The target is a periplasmic protein from Prevotella, or possibly one domain of it.

Target sequence: MKKIVLTMVALLSMNLAYAGSGIAAPADEAKVYDMSVNYRKLGMCLGLDYDQMDAVEMIHKRFCDDMMEAAAAEKDKQEELLQKAVLRDLRYMRAVLDQRQYRKYQQLLNVTLRNRGLIK

Starting nanobody, numbered sequentially like the target: QVQLQESGGGLVQAGGSLRLSCATSTHKVKIVIVAWFRQAPGKEREFVAVLLWKPDYADYANSVKNRFTISRDNAKNTVYLQMNSLKPEDTAVYYCAAFSERPSSQGPGGNFNWGQGTQVTVSS

Folding the sequences together gives this model.
């Protein structure tokens, strides 16, 4: 669990820009929906070949867009949109990842969502 | 190697329609997933539509839902994007991307490919 959490922090590079400024950024509810990731590091973590890395990047960029769309929606719709985004992302990832890679991706995603307070 | 070629772009009046095609260079491989993306000048490439082969499933960006339809012709190994009710904001270069099963003679896994793009311009 600690190894996966540390890997998750390294993959989620956007939050590091705010920590490095010395001035706290304003609170932003949409920030917890930002799933931007370093795709090279994600590929190394999952053991992807170059074709899988390109496919995963394509799929995950769509997921990032879906999550930001959920963030912008009315609060009573956000959980539904989030669940749909996650299910779509996992459906596509299952098609391009092998079983071991897919399980590791699921673990990384679940830990990220839980740490962001988006799931329990 | 699987190569992708987009066609069907062009200039069209607002409210008009175009049909884009994404054809593969061979019928010997199984396609797993095809997606359409677009890129307007000065913007990042954005998702438009996706078709998954198993299960047969299509989905769309919210901005094009109910106006665009992704479909396939398995006999021609071709994916289509039917674009109706076009708006000036649909102006972009449209790209298809595909992940396909690698032939067994070339090892395990799959191949990922982008097409070269086709320009769509929607005038007011």
């Amino acid at each position: 669990m600690k190894k996966i959490v540390l890997t998750m922090v390294a993959l989620l590079s956007m939050n590091l820009a705010y920590a490095g400024s010395g001035i706290a950024a304003p609170a932003d509810e949409a920030k917890v929906y930002d799933m931007s990731v370093n795709y090279r590091k994600l590929g190394m973590c999952l053991g992807l070949d170059y074709d899988q890395m390109d496919a995963v990047e394509m799929i995950h960029k769509r997921f990032c867009d879906d999550m930001m769309e959920a963030a912008a929606a009315e609060k009573d719709k956000q959980e539904e949109l989030l669940q749909k985004a996650v299910l779509r992302d996992l459906r596509y990832m299952r098609a391009v990842l092998d079983q071991r890679q897919y399980r590791k991706y699921q673990q990384l995603l679940n830990v990220t969502l839980r740490n962001r307070g988006l799931i329990k | 190697q699987v190569q992708l070629q987009e066609s069907g772009g062009g200039l069209v009046q607002a409210g008009g329609s175009l049909r884009l095609s994404c054809a593969t260079s061979t019928h010997k491989v199984k396609i797993v997933i095809v997606a359409w993306f677009r890129q307007a000048p000065g913007k990042e490439r954005e998702f438009v539509a996706v078709l998954l082969w198993k299960p047969d499933y299509a989905d769309y960006a919210n901005s094009v839902k109910n106006r665009f339809t992704i479909s396939r012709d398995n006999a021609k190994n071709t994916v289509y994007l039917q674009m109706n009710s076009l708006k000036p904001e649909d102006t972009a270069v449209y790209y298809c991307a595909a992940f396909s099963e690698r032939p067994s003679s070339q090892g395990p896994g799959g191949n990922f490919n982008w097409g070269q793009g086709t320009q769509v311009t929607v005038s007011s």

All structures and binding outcomes here are computed predictions, with no measurements behind them.

The first trial is Val32Ile, in the binder's CDR1, where valine rests against the target's Ala95. It is predicted to improve binding and becomes the current lead. Isoleucine keeps the same partner, and its extra carbon probably fills the space beside the small alanine better.

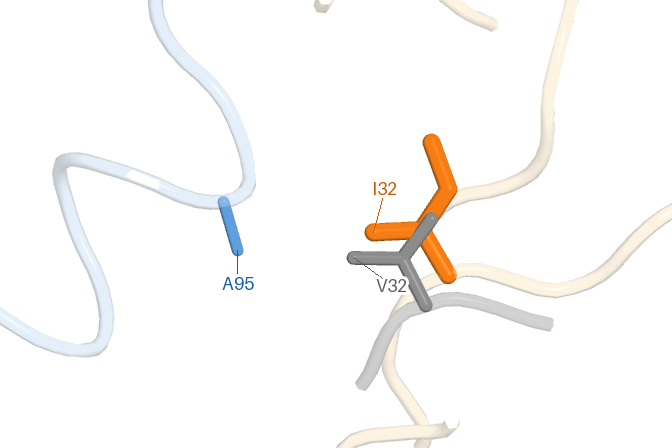
Val32Ile beside the target's Ala95, with the old side chain gray, the new one orange and target residues blue. Only one of the repeated predictions is pictured each time, with dashes for its possible hydrogen bonds; the text counts only contacts that most of the models share.

Pro108Tyr changes a CDR3 residue with no lasting target contact. With this substitution, the complex is expected to be less stable, so proline stays. Tyrosine finds no partner either, so contacts don't explain the loss; proline may help shape the loop.

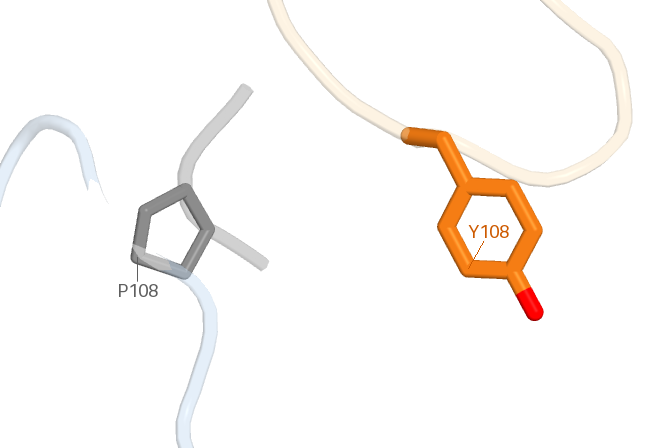
Pro108Tyr, with the old binder overlaid on the new pose and no target residue close enough to draw.

Phe112Asn replaces a CDR3 ring that lies against the target's Asp51, Asp54, Ala55 and Met58, while its backbone hydrogen-bonds to Asp51. The modelled binder holds the target far less firmly, and phenylalanine is kept. No reliable binding pose emerges, suggesting that a small polar amide cannot replace the ring's broad nonpolar surface.

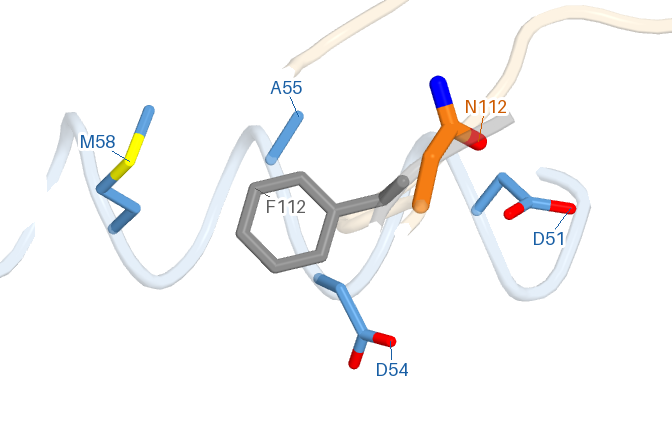
Phe112Asn overlaid on the earlier pose, with the target's Asp51, Asp54, Ala55 and Met58.

Ile33Thr alters a CDR1 residue that leans on the target's Tyr92. It pushes predicted binding sharply downward and is dropped. The binder's placement becomes uncertain, perhaps because threonine is shorter and brings a hydroxyl into a hydrophobic spot.

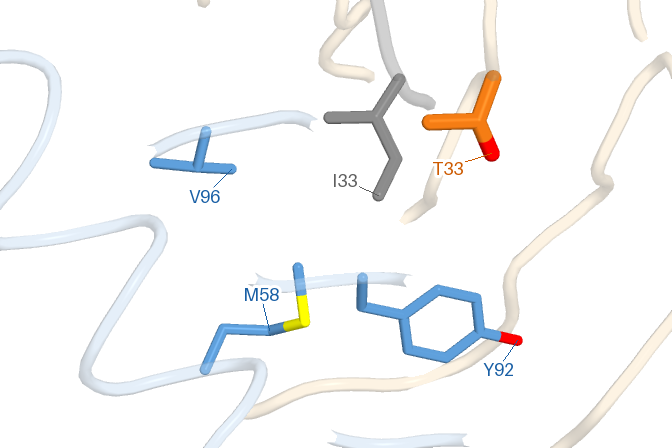
Ile33Thr near the target's Met58, Tyr92 and Val96.

Next is Ile32Val/Leu52Asp/Tyr57Phe/Pro108Leu. In the current lead, Ile32 touches the target's Ala95, Leu52 and Tyr57 in CDR2 both lie against its Arg91 and Tyr92, and Pro108 has no regular partner. The combination greatly impairs predicted binding and is discarded. No trustworthy pose remains. Burying aspartate's charge against Tyr92 could be costly, and reverting to Val32 undoes an earlier gain, but the blame cannot be apportioned.

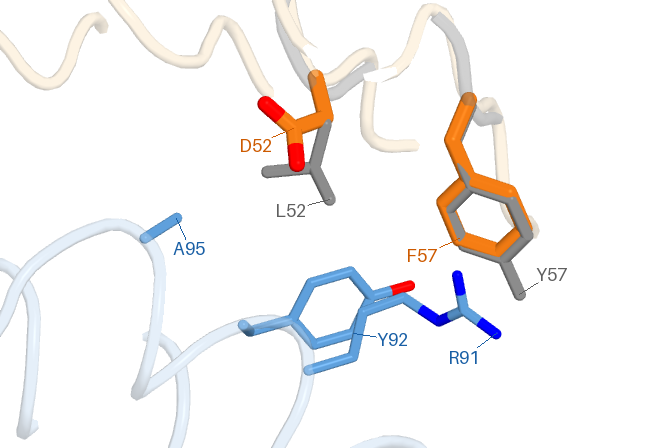
Leu52Asp/Tyr57Phe overlaid on the earlier pose, with the target's Arg91, Tyr92 and Ala95.

Phe99Ser removes a CDR3 ring that contacts the target's Asp51, Gln52, Ala55 and Val96. The complex is predicted to be more stable, making this the current lead. Serine only brushes Val96, and the binder's Phe112 loses its contacts with Asp51 and Asp54. However, the binder's Ile33 now reaches Ala95, Arg102 meets Gln52, and Gly109 forms a backbone-to-backbone hydrogen bond with Ala95. The gain probably comes from the loops resettling around the smaller residue.

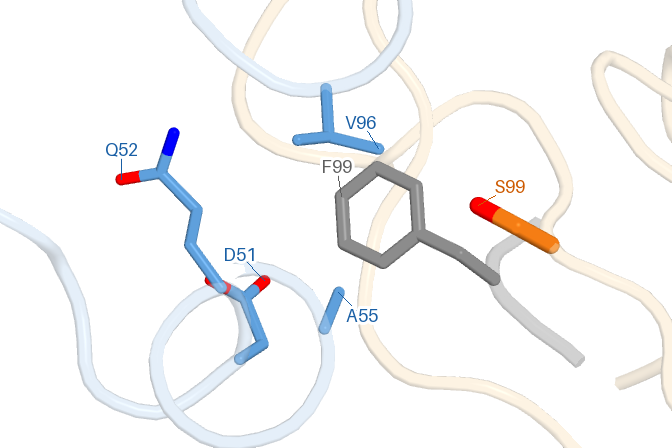
Phe99Ser with the target's Asp51, Gln52, Ala55 and Val96.

Ile33Leu/Ser99Phe/Glu101Arg/Asn111Lys spans CDR1 and CDR3. Beforehand, Ile33 touches the target's Ala95, Ser99 grazes Val96, and Glu101 has no consistent contact. Asn111 nestles against the target, hydrogen-bonding to its backbone from Tyr50 to Ala55. With these substitutions, the modelled binder holds on more firmly, and the set is carried forward.

The pose shifts. Leu33 and the framework's Phe47 settle on the target's Met58, Phe99 regains its former partners, and Phe112 reconnects with Asp51. Arg101 hydrogen-bonds to the backbone of Ala95. Meanwhile, Lys111 only skims Asp51, and the binder's Arg102 loses its salt bridges to Asp49 and Asp51. Better nonpolar packing may outweigh those polar losses, though no single substitution can take the credit. Whether position 99 benefits from a ring seems to depend on its surroundings.

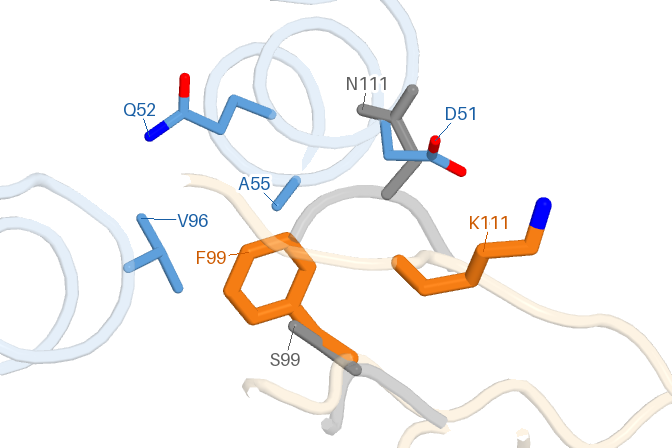
Ser99Phe/Asn111Lys with the target's Asp51, Gln52, Ala55 and Val96, the old binder overlaid on the new pose.

Trp53Leu/Tyr57Ser/Phe99Gly/Lys111Val shrinks side chains in CDR2 and CDR3. Trp53 has no persistent partner, Tyr57 covers the target's Arg91 and Tyr92, Phe99 spans Asp51, Gln52, Ala55 and Val96, and Lys111 lightly touches Asp51. Together, the substitutions push predicted binding far downward, and the current lead stands.

The binder moves again. Leu53 makes a backbone hydrogen bond to the target's Arg91, but Ser57 just grazes Arg88 and Tyr92, while Gly99 and Val111 scarcely reach Ala95. The binder's Leu33 and Phe37 leave Met58 for Tyr92 and Asp54, respectively, and Val50 moves onto Met58. Losing so much bulk at once may leave the surfaces poorly matched.

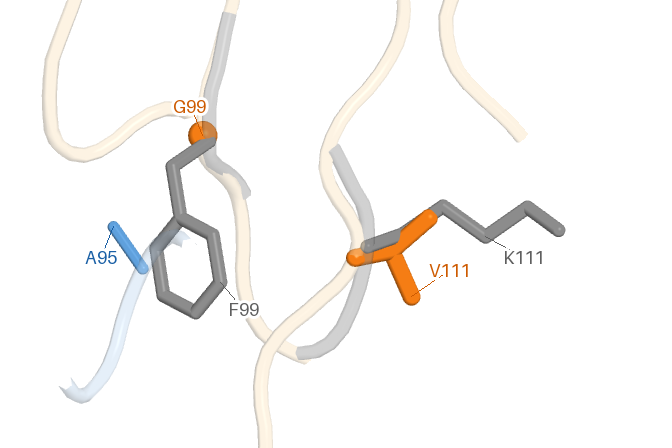
Phe99Gly/Lys111Val with the target's Ala95, the old binder overlaid on the new pose.

Phe112Asn is now tried on the current lead, where the ring touches the target's Asp51, Asp54 and Ala55 and the backbone bonds to Asp51. It severely impairs predicted binding and is set aside. Again there is no dependable pose. Since asparagine could offer the same backbone bond, the ring is probably what matters in both settings.

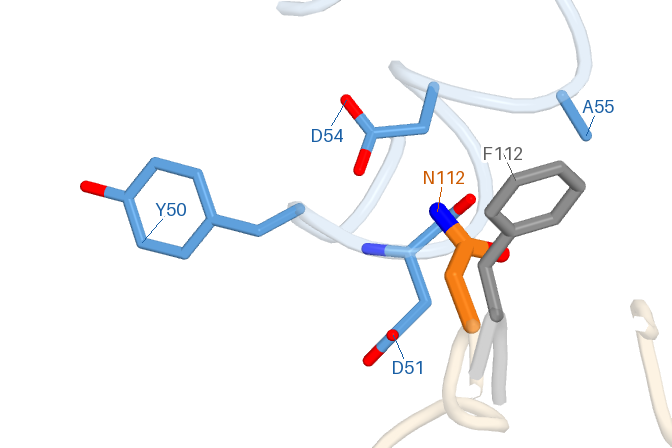
Phe112Asn overlaid on the earlier pose, with the target's Tyr50, Asp51, Asp54 and Ala55.

Ala35Leu enlarges a CDR1 residue that only just reaches the target's Met58. Assuming the binder acquires it, the predicted complex is less stable, so alanine remains. Leucine makes no lasting contact itself, while the binder's Phe112 and Trp114 replace Leu33 and Phe47 on Met58. The added bulk seems to disturb its neighbors' packing.

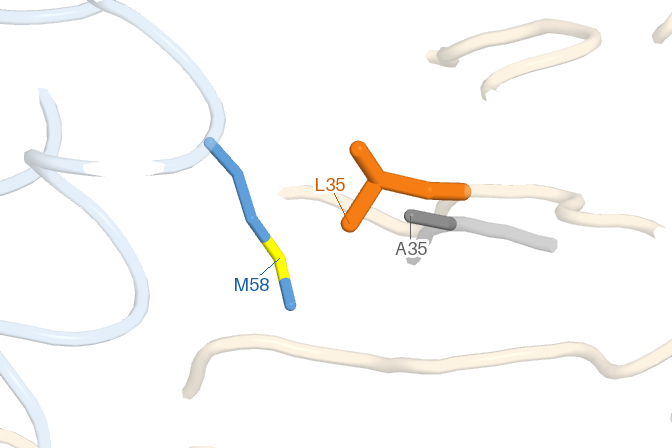
Ala35Leu near the target's Met58.

Tyr57Thr/Gly110Thr changes the CDR2 ring lying on the target's Arg91 and Tyr92, along with a CDR3 glycine that skims Asp49 and Asp51. The binder is predicted to grip more firmly, and this becomes the current lead. Thr57 retains only light contact with the ring's partners, while Thr110 hydrogen-bonds to Asp49. A hydroxyl suits that acidic side chain and could explain the gain, although neither substitution is tested alone.

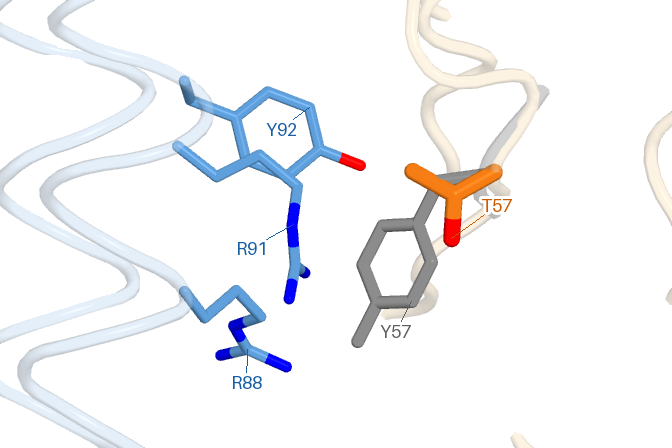
Tyr57Thr with the target's Arg88, Arg91 and Tyr92.

Gln106Gly removes a CDR3 side chain that has no regular target partner. It leaves predicted binding about where it was and is not adopted. Glycine makes no steady contact either, so this side chain appears to contribute little.

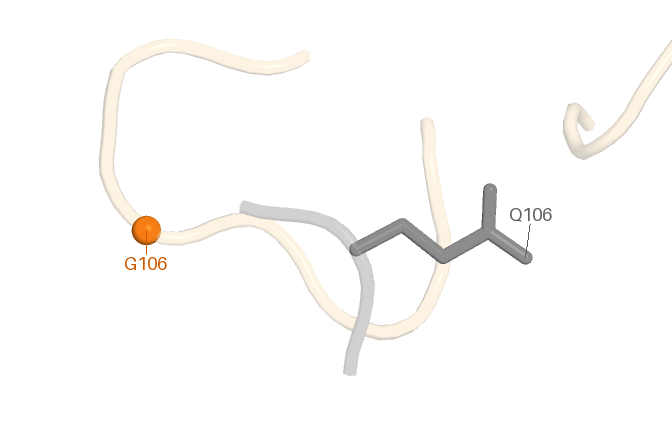
Gln106Gly, with the old binder overlaid on the new pose and no target residue near enough to draw.

Arg102Ser changes a CDR3 arginine that no longer has a lasting target contact. The substitution impairs predicted binding, so arginine stays. Serine also lacks a partner, leaving the result unexplained by contacts. Longer-range attraction between arginine and the target's acidic residues is one possibility.

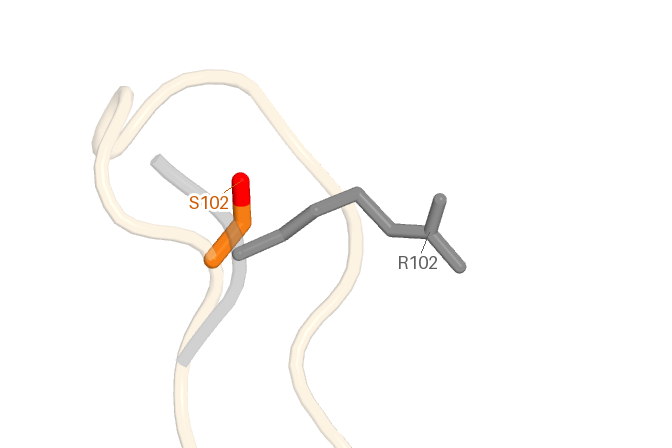
Arg102Ser, with no target residue close enough to draw.

Gly109Ser adds a side chain at a CDR3 position that now has no consistent target contact. The complex is expected to be about as stable as before, and the current lead is unchanged. Serine finds no partner, and the binder's Arg101 loses a hydrogen bond to the backbone of the target's Val96, apparently at little cost.

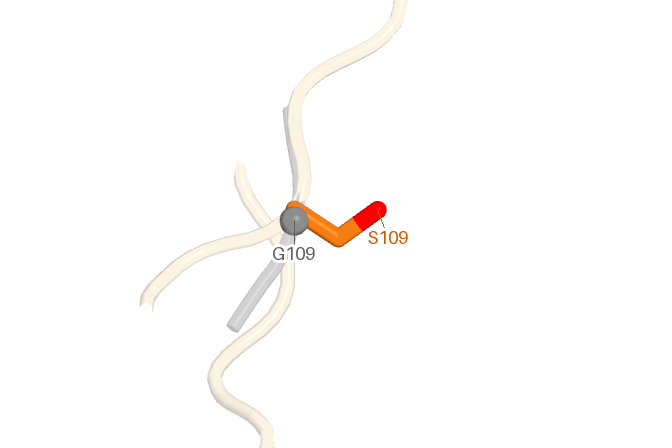
Gly109Ser, with no target residue near enough to draw.

Ala35Gly removes the methyl group that grazes the target's Met58. The modelled binder holds on less firmly, so alanine is retained. Glycine has no steady contact, the binder's Phe112 gains one with Met58, and Arg101 loses its bond to the Val96 backbone. With both leucine and glycine faring worse, alanine seems the best size of the three for supporting nearby packing.

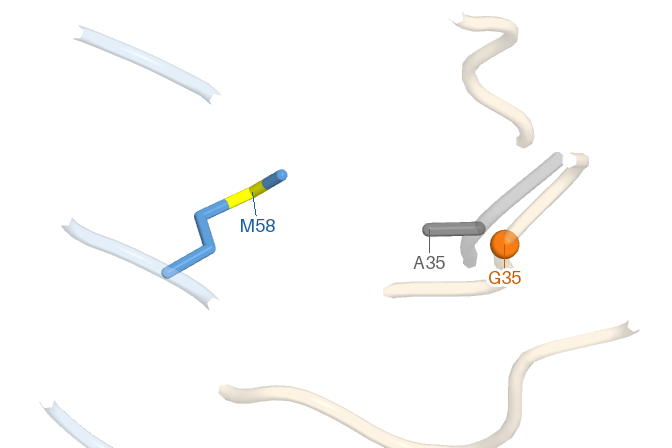
Ala35Gly near the target's Met58.

In Lys30Arg/Pro55Asp/Ser100Ala/Arg102Ser, only Pro55 in CDR2 starts with a lasting contact, against the target's Arg91. The set pushes predicted binding downward and is not kept. Despite its opposite charge, Asp55 merely brushes Arg91, and the other new residues find no partners. The binder's Val50 gains contact with Met58, and Thr57 with Tyr92, but hydrogen bonds disappear between its Asp59 and Tyr92, Arg101 and Ala95, and Thr110 and Asp49. These losses may contribute, as may Arg102Ser, which is unfavorable alone.

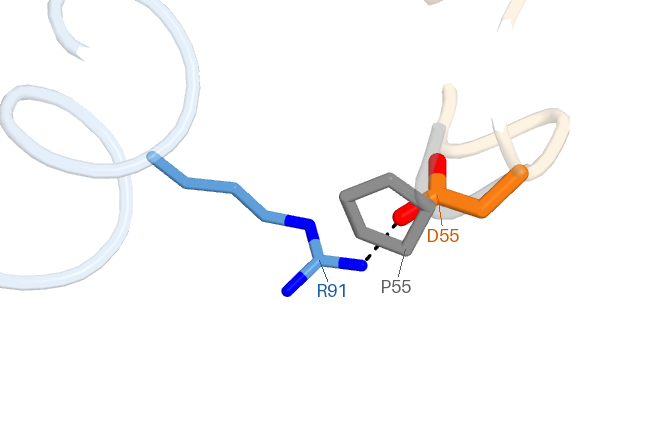
Pro55Asp beside the target's Arg91.

The best design overall is the one produced by Tyr57Thr/Gly110Thr. It carries Val32Ile/Ile33Leu/Tyr57Thr/Glu101Arg/Gly110Thr/Asn111Lys, has a confidently modelled interface, and is predicted to bind far better than the starting nanobody.

Final sequence: QVQLQESGGGLVQAGGSLRLSCATSTHKVKIILVAWFRQAPGKEREFVAVLLWKPDTADYANSVKNRFTISRDNAKNTVYLQMNSLKPEDTAVYYCAAFSRRPSSQGPGTKFNWGQGTQVTVSS

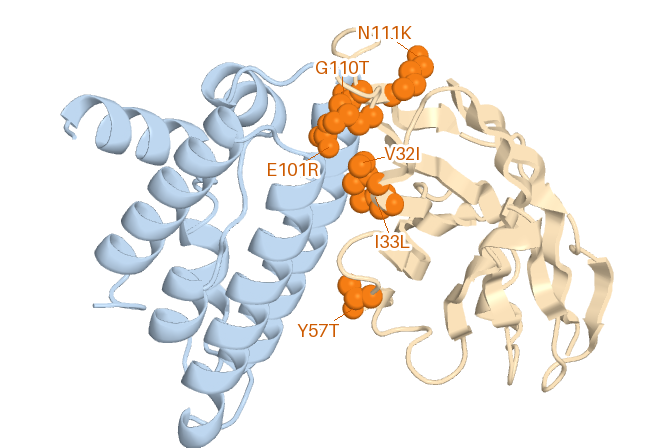
The whole final complex, with the target pale blue, the binder pale orange and side chains that differ from the start as orange spheres.

For this target, the predictions favor nonpolar side chains along its helices. The binder's Phe112, against the target's Asp51 and Asp54, has the strongest support. Leu33, Phe37 and Phe47 gather around the target's Met58, Val50 and Leu52 cover Tyr92, Pro55 meets Arg91, and Ile32 fits against Ala95. Phe99 reaches Ala55 and Val96, though serine does better there in an earlier setting, and position 57 can do without a ring.

The favored design adds polar groups with matching partners: the binder's Asp59 forms a salt bridge with the target's Arg88 and a hydrogen bond with Tyr92, Thr110 bonds to Asp49, and Arg101 to the backbone of Ala95 and Val96.

The predictions argue against small polar residues at binder positions 33 and 112, and against shrinking several contact residues at once. They also favor keeping Ala35, Arg102 and Pro108, which seem to matter despite having little or no direct contact with the target.